The target is the ribonuclease toxin immunity protein CdiI from an unclassified Stenotrophomonas.

Target sequence: MYIQNKYLFEERPDTSNPAWIVKRYFDEVYDSGHFVHVVSLLAKRWGYTTDDVACHFPDHDSFFEEDRFEGVQFIVALPLPQPDEVVVSDAEFVAWLQESCRRYLLKHPSDEAEISEALGQLATWFIPER

Starting nanobody, numbered sequentially along the chain: EVQLVESGGGLVQPGGSLRLSCAASGFTIRRYAMAWFRQAPGKEREGVSGIKVLTGRTYYADSVKGRFTISSDNAKNTVYLQMNSLRPEDTAVYYCARIASSAYAEDEEDRYTYWGKGTLVTVSS

Here is the predicted structure of the unmutated complex.
């Protein structure tokens, strides 16, 4: 069924768990056809927003005080009557990015070199605990 | 090419109202934070109001709360500032801005704040 080819994580989110917001973000990005490009942006802490979902990084110089948070913010705006959001740690963000890429490569194994290059941008800022 | 064109400024008596418009082109406002700033002669430019268009969240400076209302119209790609109960101290050039955000960084241009040319509001008896 063509609908299953549109998702890395899930067609029917479990909205009782805030992680559904992160999964929806990556599923919308996957469905857009721009997944590899967006991975390259997110890996260097550049956000990416569609008309439906967003991923934001902190901006402590922002005009809006609400941008002065710690971690990484994910937002689902449509089709919800009210937007919903979650903030995850930097380590959780990296884990989600890597898992979305792993699932992507199961469907698109020929993109391994491009995904690896994009994820290499994490080294510019992220230092794993070990 | 990002462009922001303000309109609706003018001369108005204290207690009057004006509606400012900011027509945007070269990008879609829904994905961005938009704001109004103002600068009175001899003063620093100050934030007046802002809106994160995707979520509808708004910000107002204390000096304008209850008198000014920011809104947006995605179909017209336009942001508005409704200014009521105007006072002489509201006299300034009002600027529309697209606020820099890492959330919109498809290229380096998305990482800069972009400003309109401004529209003059004069509140005078």
């Amino acid at each position: 069924m063509y609908i299953q080819n549109k998702y890395l994580f899930e067609e029917r989110p479990d909205t009782s768990n805030p992680a559904w917001i992160v999964k929806r973000y990556f599923d919308e990005v996957y469905d857009s056809g721009h997944f590899v490009h967006v991975v390259s942006l997110l890996a260097k802490r550049w956000g990416y927003t569609t008309d439906d979902v967003a991923c934001h990084f902190p901006d402590h110089d922002s005009f809006f005080e609400e941008d002065r948070f710690e971690g990484v913010q994910f937002i689902v705006a449509l089709p919800l009557p009210q937007p919903d959001e979650v903030v995850v740690s930097d380590a959780e963000f990296v884990a989600w990015l890597q898992e979305s890429c792993r699932r992507y490569l199961l469907k698109h194994p020929s993109d391994e070199a491009e995904i690896s290059e994009a994820l290499g941008q994490l080294a510019t800022w992220f230092i794993p605990e070990r | 090419e990002v462009q922001l064109v303000e309109s609706g400024g003018g001369l108005v008596q204290p207690g009057g109202s004006l509606r400012l418009s900011c027509a945007a082109s070269g990008f879609t406002i829904r994905r961005y934070a938009m704001a109004w700033f103002r600068q009175a002669p001899g003063k620093e430019r100050e934030g007046v109001s802002g809106i994160k268009v995707l979520t509808g969240r708004t910000y107002y400076a204390d000096s304008v709360k209850g008198r000014f209302t920011i809104s947006s119209d995605n179909a017209k790609n336009t942001v508005y500032l409704q200014m009521n109960s105007l006072r002489p101290e509201d006299t300034a050039v009002y600027y529309c801005a697209r606020i820099a955000s890492s959330a919109y960084a498809e290229d380096e241009e998305d990482r800069y704040t972009y400003w309109g040319k401004g529209t003059l509001v004069t509140v005078s008896s």

Every structure and binding outcome described here comes from computational prediction, not from measurement.

## Mutant 1: A103N

The binder's A103, in CDR3, touches target H56 and hydrogen-bonds through its backbone to target Y48 and T49. What does A103N do?

Predicted binding is improved, and this mutant becomes the template. N103 gives up those backbone bonds but lies against target H56 and F57 and hydrogen-bonds to the F57 backbone. The amide probably supplies an anchor that a methyl group cannot.

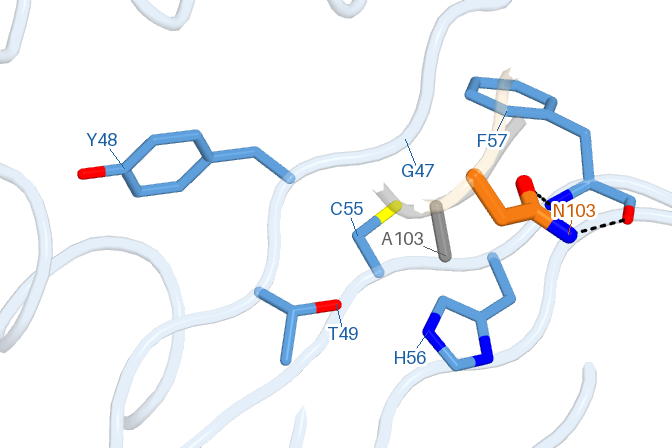
A103N near target H56 and F57, with the old side chain gray, the new one orange and target residues blue. Only one of the repeated predictions is pictured each time, with dashes for its possible hydrogen bonds; only those that persist from model to model count as bonds in the text.

## Mutant 2: R57H

In CDR2, binder R57 forms a salt bridge with target E85. How does R57H fare?

The modelled interaction stays about the same, so the template stands. H57 rests against target E66 and hydrogen-bonds to it, which may offset the lost bridge.

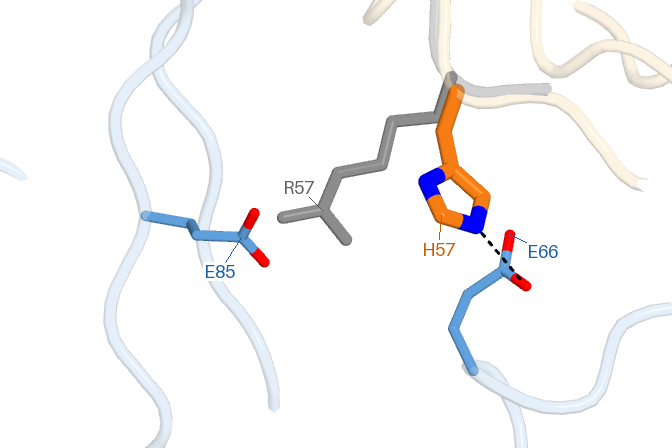
R57H with target E66 and E85.

## Mutant 3: R31E + S102E + N103A

Binder R31, in CDR1, touches target T50 and pairs with D51. In CDR3, binder S102 contacts target W46 and G47, and N103 meets target H56 and F57. What follows from R31E + S102E + N103A?

The result is a large predicted loss. Binder E31 sits near the like charge of target D51, E102 finds no lasting partner, and A103 only grazes target G47. Repulsion and the missing amide anchor could both contribute, but their shares cannot be separated.

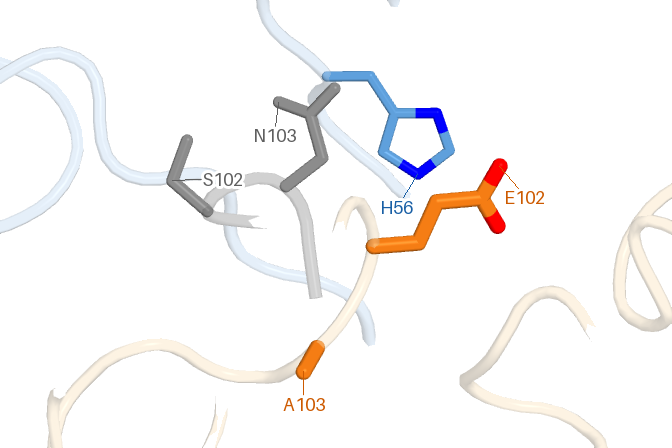
N103A and S102E near target H56, with the old binder laid onto the new pose.

## Mutant 4: R57N

The template retains R57 in CDR2, paired with target E85. How does R57N compare?

No real change in affinity is expected. Like histidine, N57 touches target E66 and hydrogen-bonds to it, suggesting that this position can do without a positive charge.

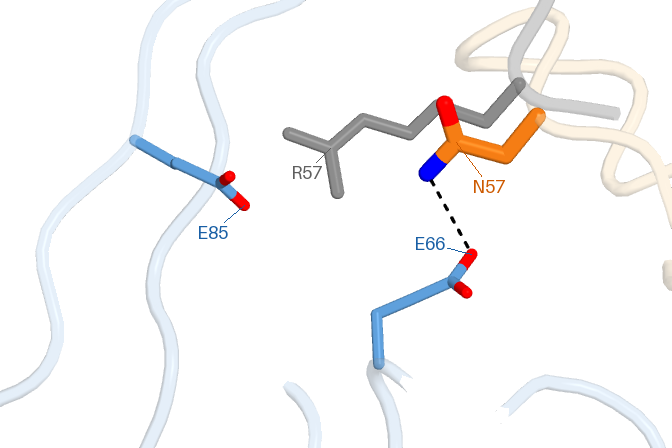
R57N beside target E66 and E85.

## Mutant 5: N103D

Binder N103 lies against target H56 and F57 and bonds to the F57 backbone. What happens with N103D, which keeps the shape and adds a charge?

The modelled interaction gets much weaker. D103 touches target G47 and hydrogen-bonds to H56, but the F57 bond disappears. Binder S102 also loses its hold on target W46 and G47, and binder R31 its salt bridge with target D51. A likely cause is that aspartate, unlike asparagine, cannot donate a hydrogen bond to a backbone carbonyl.

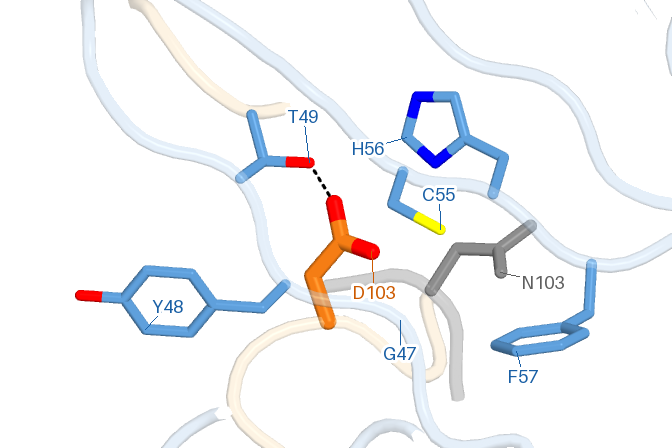
N103D among target G47, Y48, T49, C55, H56 and F57.

## Mutant 6: E106R

Binder E106, in CDR3, rests against target Y48. What comes of reversing its charge with E106R?

Predicted binding is essentially unchanged. R106 keeps the contact and adds a hydrogen bond to target Y48, so charge seems to matter little here.

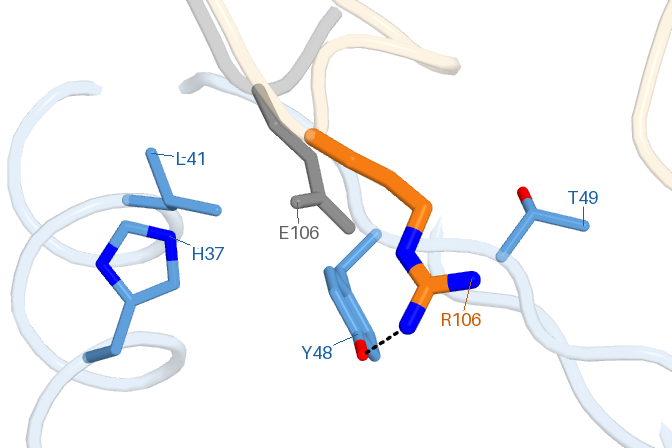
E106R with target H37, L41, Y48 and T49.

## Mutant 7: R111T

Later in CDR3, binder R111 leans on target W46. What is the effect of R111T?

There is neither a clear predicted gain nor a loss. T111 still reaches target W46, so arginine's length and charge appear dispensable. The template keeps R111.

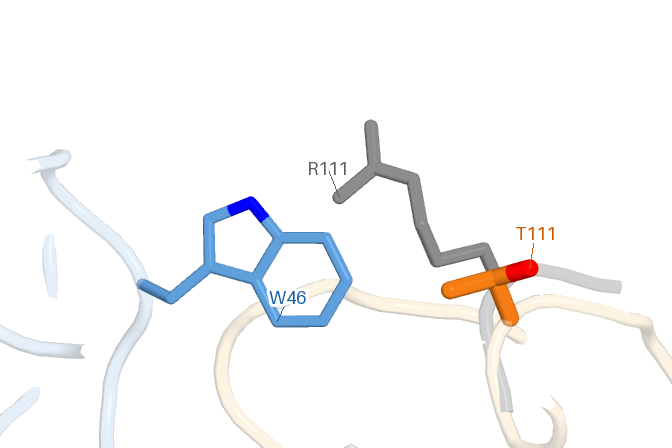
R111T next to target W46.

## Mutant 8: K52V

Binder K52, in CDR2, touches target F64 and E66 and makes salt bridges with E66 and D67. Where does K52V leave the complex?

This mutation is expected to reduce affinity. V52 retains only the contact with target F64, and binder L54 and T55 lose touch with target D51 and P83, respectively. Lysine probably suits the site because its hydrocarbon stem meets the ring while its charged tip reaches the acids.

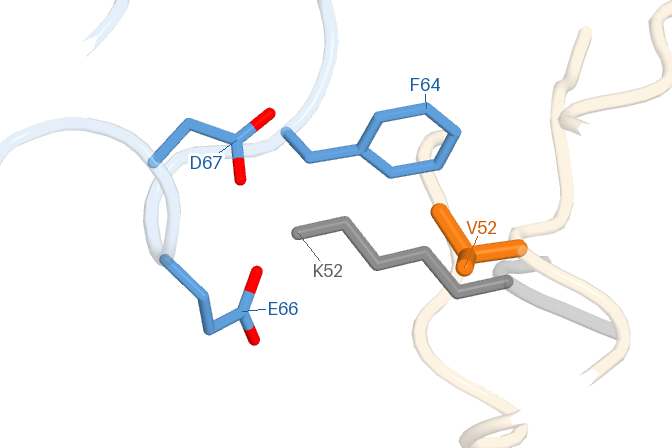
K52V with target F64, E66 and D67.

## Mutant 9: L54E + T55V + R111G

In CDR2, binder L54 contacts target D51 and A77, and T55 contacts target I75 and P83. Binder R111, in CDR3, touches target W46. How does L54E + T55V + R111G perform?

Predicted binding is sharply reduced. Neither E54 nor V55 keeps a stable contact, G111 hardly reaches target W46, and binder R30 and R31 let go of target D51. Placing a glutamate near that aspartate may be unfavorable, though this mutant alone cannot assign the blame.

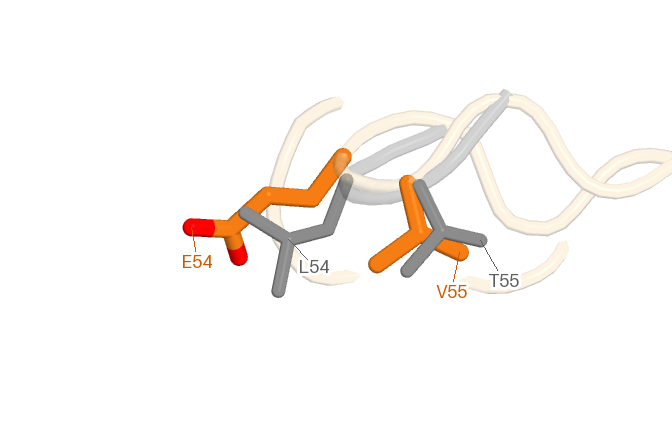
L54E and T55V, with the old binder laid onto the new pose and no target residue close enough to draw.

## Mutant 10: E106Q

The template's E106 sits against target Y48. Does neutralizing it with E106Q make a difference?

The modelled interaction holds roughly level. Q106 touches target Y48 too, and negative, positive and neutral side chains have now served about equally here.

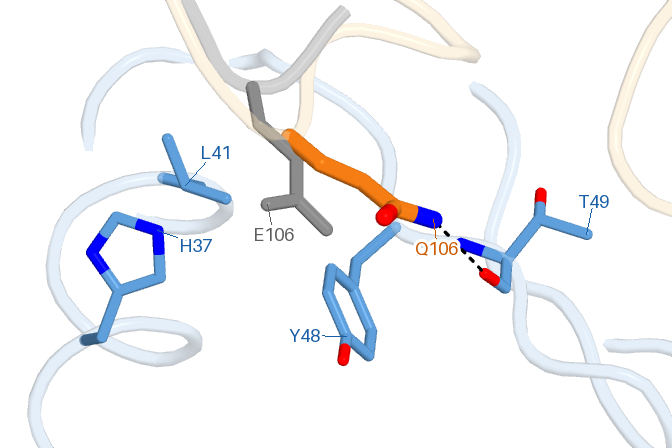
E106Q near target H37, L41, Y48 and T49.

## Mutant 11: Y59F

Binder Y59, in CDR2, lies against target F64. What does removing its hydroxyl through Y59F do?

Expected affinity remains much as it was. F59 contacts both target F63 and F64, and the hydroxyl apparently contributes little.

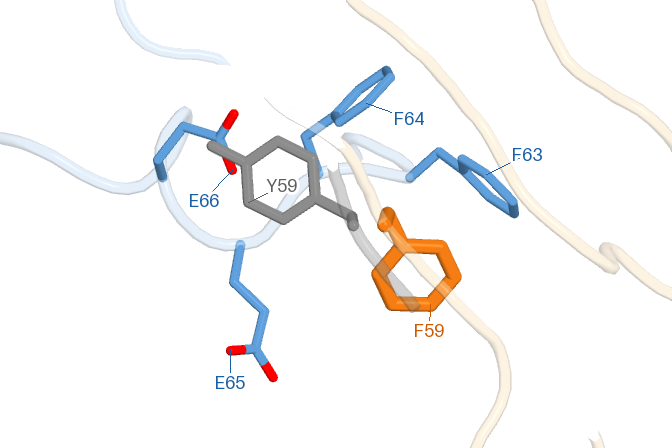
Y59F with target F63, F64, E65 and E66.

## Mutant 12: A35M

Binder A35, in CDR1, touches target F63. How does the complex respond to A35M?

The mutation is predicted to stabilize the complex, and it joins A103N in the template. M35 reaches target F64 as well as F63. Its flexible, nonpolar side chain probably fills space beside these rings that alanine leaves empty.

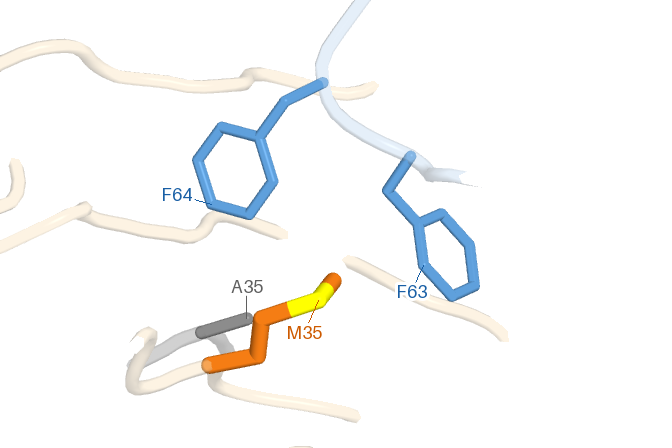
A35M beside target F63 and F64.

## Mutant 13: R31S + R57M + E106F

Binder R31 (CDR1) touches target T50 and pairs with D51, while binder R57 (CDR2) touches target E66 and pairs with E85. Binder E106 (CDR3) now only brushes target H37 and Y48. What does R31S + R57M + E106F bring?

The modelled interaction gets weaker. Binder S31 hydrogen-bonds to target T50 and D51, M57 rests on target E66, and F106 spreads over target H34, H37 and Y48, but both arginines' salt bridges are gone. Since position 57 tolerated other replacements, losing R31 is a plausible cause, though M57 or F106 could also be responsible.

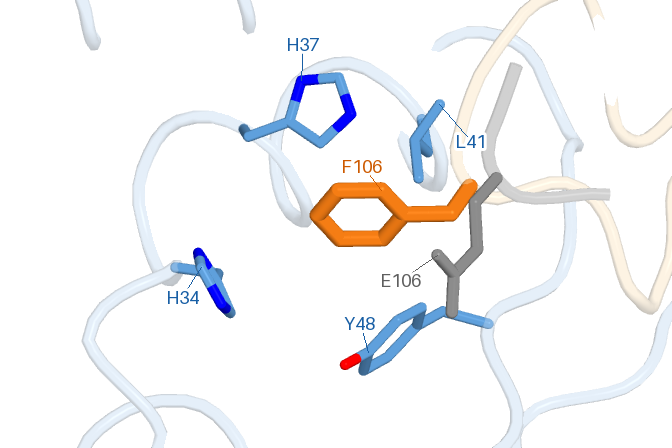
E106F with target H34, H37, L41 and Y48.

## Mutant 14: L54E

The template's L54 lies against target D51 and A77. What does L54E do on its own?

It is predicted to destabilize the complex severely. E54 makes no consistent contact, and binder R30 trades its close fit against target D51 and L78 for a salt bridge with D51. A carboxylate probably fits poorly between an acid and a nonpolar residue, and this mutation could be enough to explain mutant 9.

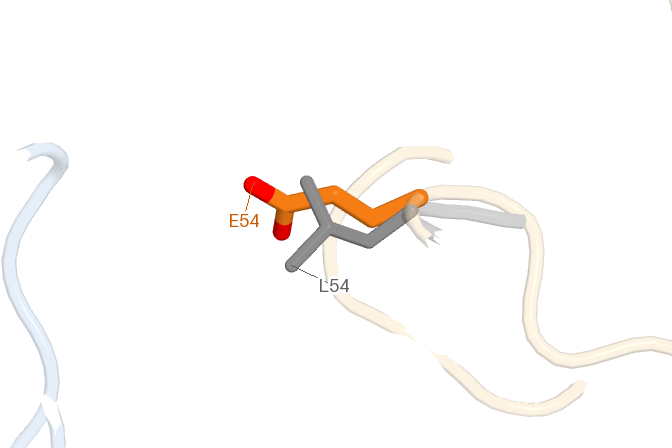
L54E, with the old binder laid onto the new pose and no target residue near enough to show.

## Mutant 15: Y59D + I99V + R111Y

Binder Y59, in CDR2, now touches target F63 and F64. In CDR3, binder I99 has no regular target contact, and R111 rests on target W46. What is the result of Y59D + I99V + R111Y?

The combination is expected to enhance affinity, and all three mutations enter the template. D59 keeps the contacts with target F63 and F64 and hydrogen-bonds to the backbone of target E65. V99 remains out of contact, and Y111 only skims target W46. Elsewhere, binder R57 gains a salt bridge with target E66, and binder A105 meets target W46. The new polar bonds may help, but no single mutation can be credited.

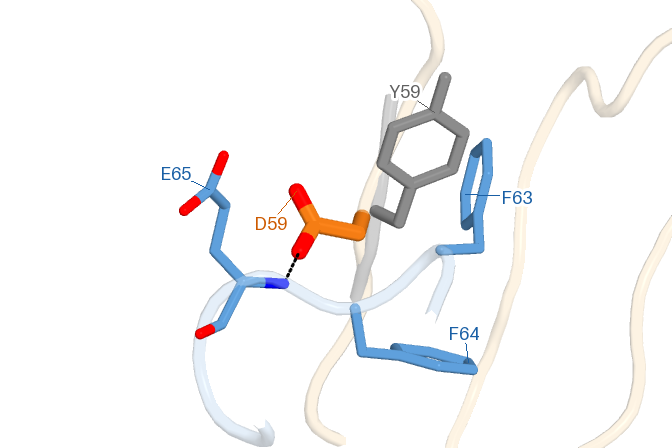
Y59D with target F63, F64 and E65.

## Mutant 16: R57K

Binder R57 now forms salt bridges with target E66 and E85. How does R57K measure up?

Predicted binding is about equal, and R57 stays. K57 makes the same bridges, as befits another long, positively charged side chain.

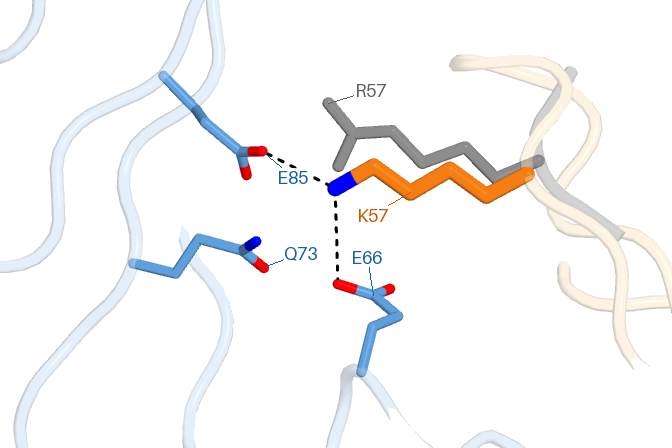
R57K among target E66, Q73 and E85.

## Mutant 17: S102R

Binder S102 touches target W46 and forms a backbone-to-backbone hydrogen bond with target G47. What does the bulkier S102R do?

The modelled interaction is no stronger or weaker to speak of, so S102 stays. R102 preserves both contacts, presumably because the main chain does much of the work here.

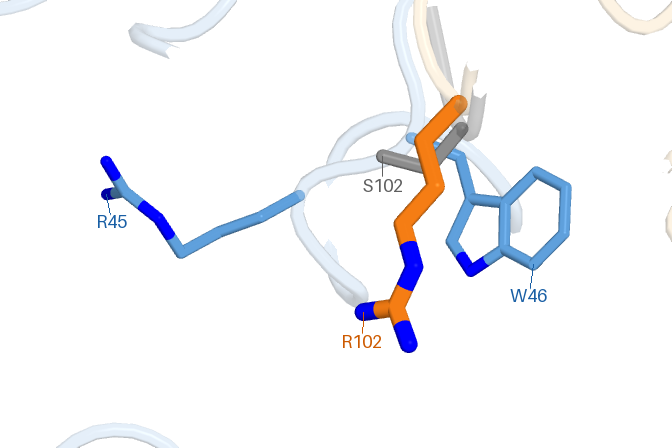
S102R near target R45 and W46.

## Mutant 18: S102Y + N103S + A105F

In CDR3, binder S102 contacts target W46 and G47, N103 touches target H56 and bonds to the F57 backbone, and A105 meets target W46. How does S102Y + N103S + A105F turn out?

The outcome is a predicted loss, leaving the template as it is. Binder F105 reaches target L41 and W46, but Y102 keeps only target W46, and S103 merely grazes target G47 through T49. The added aromatic contacts seem not to repay the lost bonds to target G47 and F57, although no mutation is isolated.

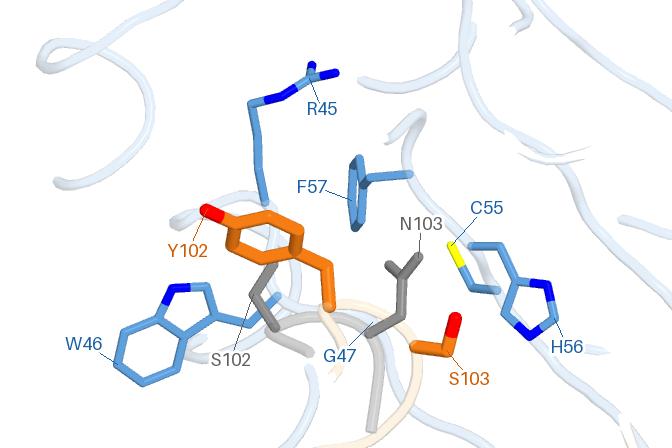
N103S and S102Y with target R45, W46, G47, C55, H56 and F57.

## What the target wants from a binder

The best design overall is mutant 15, which carries A35M + Y59D + I99V + A103N + R111Y. Its modelled interface is confident, and its predicted binding is far better than that of the starting nanobody.

Final sequence: EVQLVESGGGLVQPGGSLRLSCAASGFTIRRYAMMWFRQAPGKEREGVSGIKVLTGRTDYADSVKGRFTISSDNAKNTVYLQMNSLRPEDTAVYYCARVASSNYAEDEEDYYTYWGKGTLVTVSS

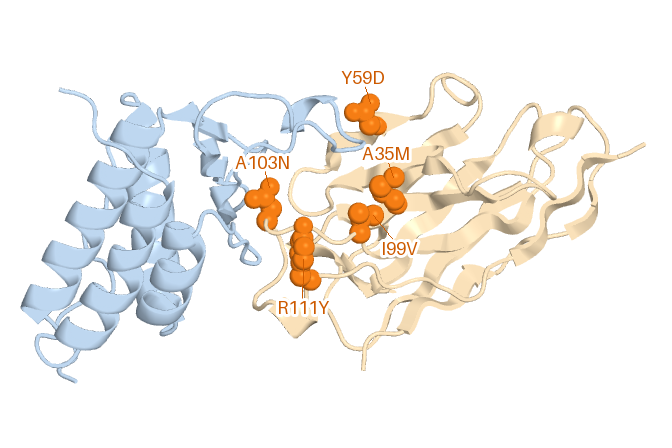
The final complex, with the target pale blue, the binder pale orange and side chains that differ from the start as orange spheres.

In the binder's CDR3, the predictions favor asparagine at 103, bonded to the target F57 backbone, and a main chain at 102 that meets target G47. Against target F63 and F64, they favor nonpolar methionine at binder position 35, with lysine at 52 extending to target E66 and D67. Binder D59 fits beside the same rings, though its benefit is seen only in combination. Around target D51, they favor leucine at binder position 54 and probably arginine at 31, with binder R30 alongside.

Binder positions 57, 106 and 111 accept varied side chains singly, with little predicted effect. The predictions argue against acids at binder positions 54 and 103, against valine in place of binder K52 and, less certainly, against an acid at binder position 31 facing target D51.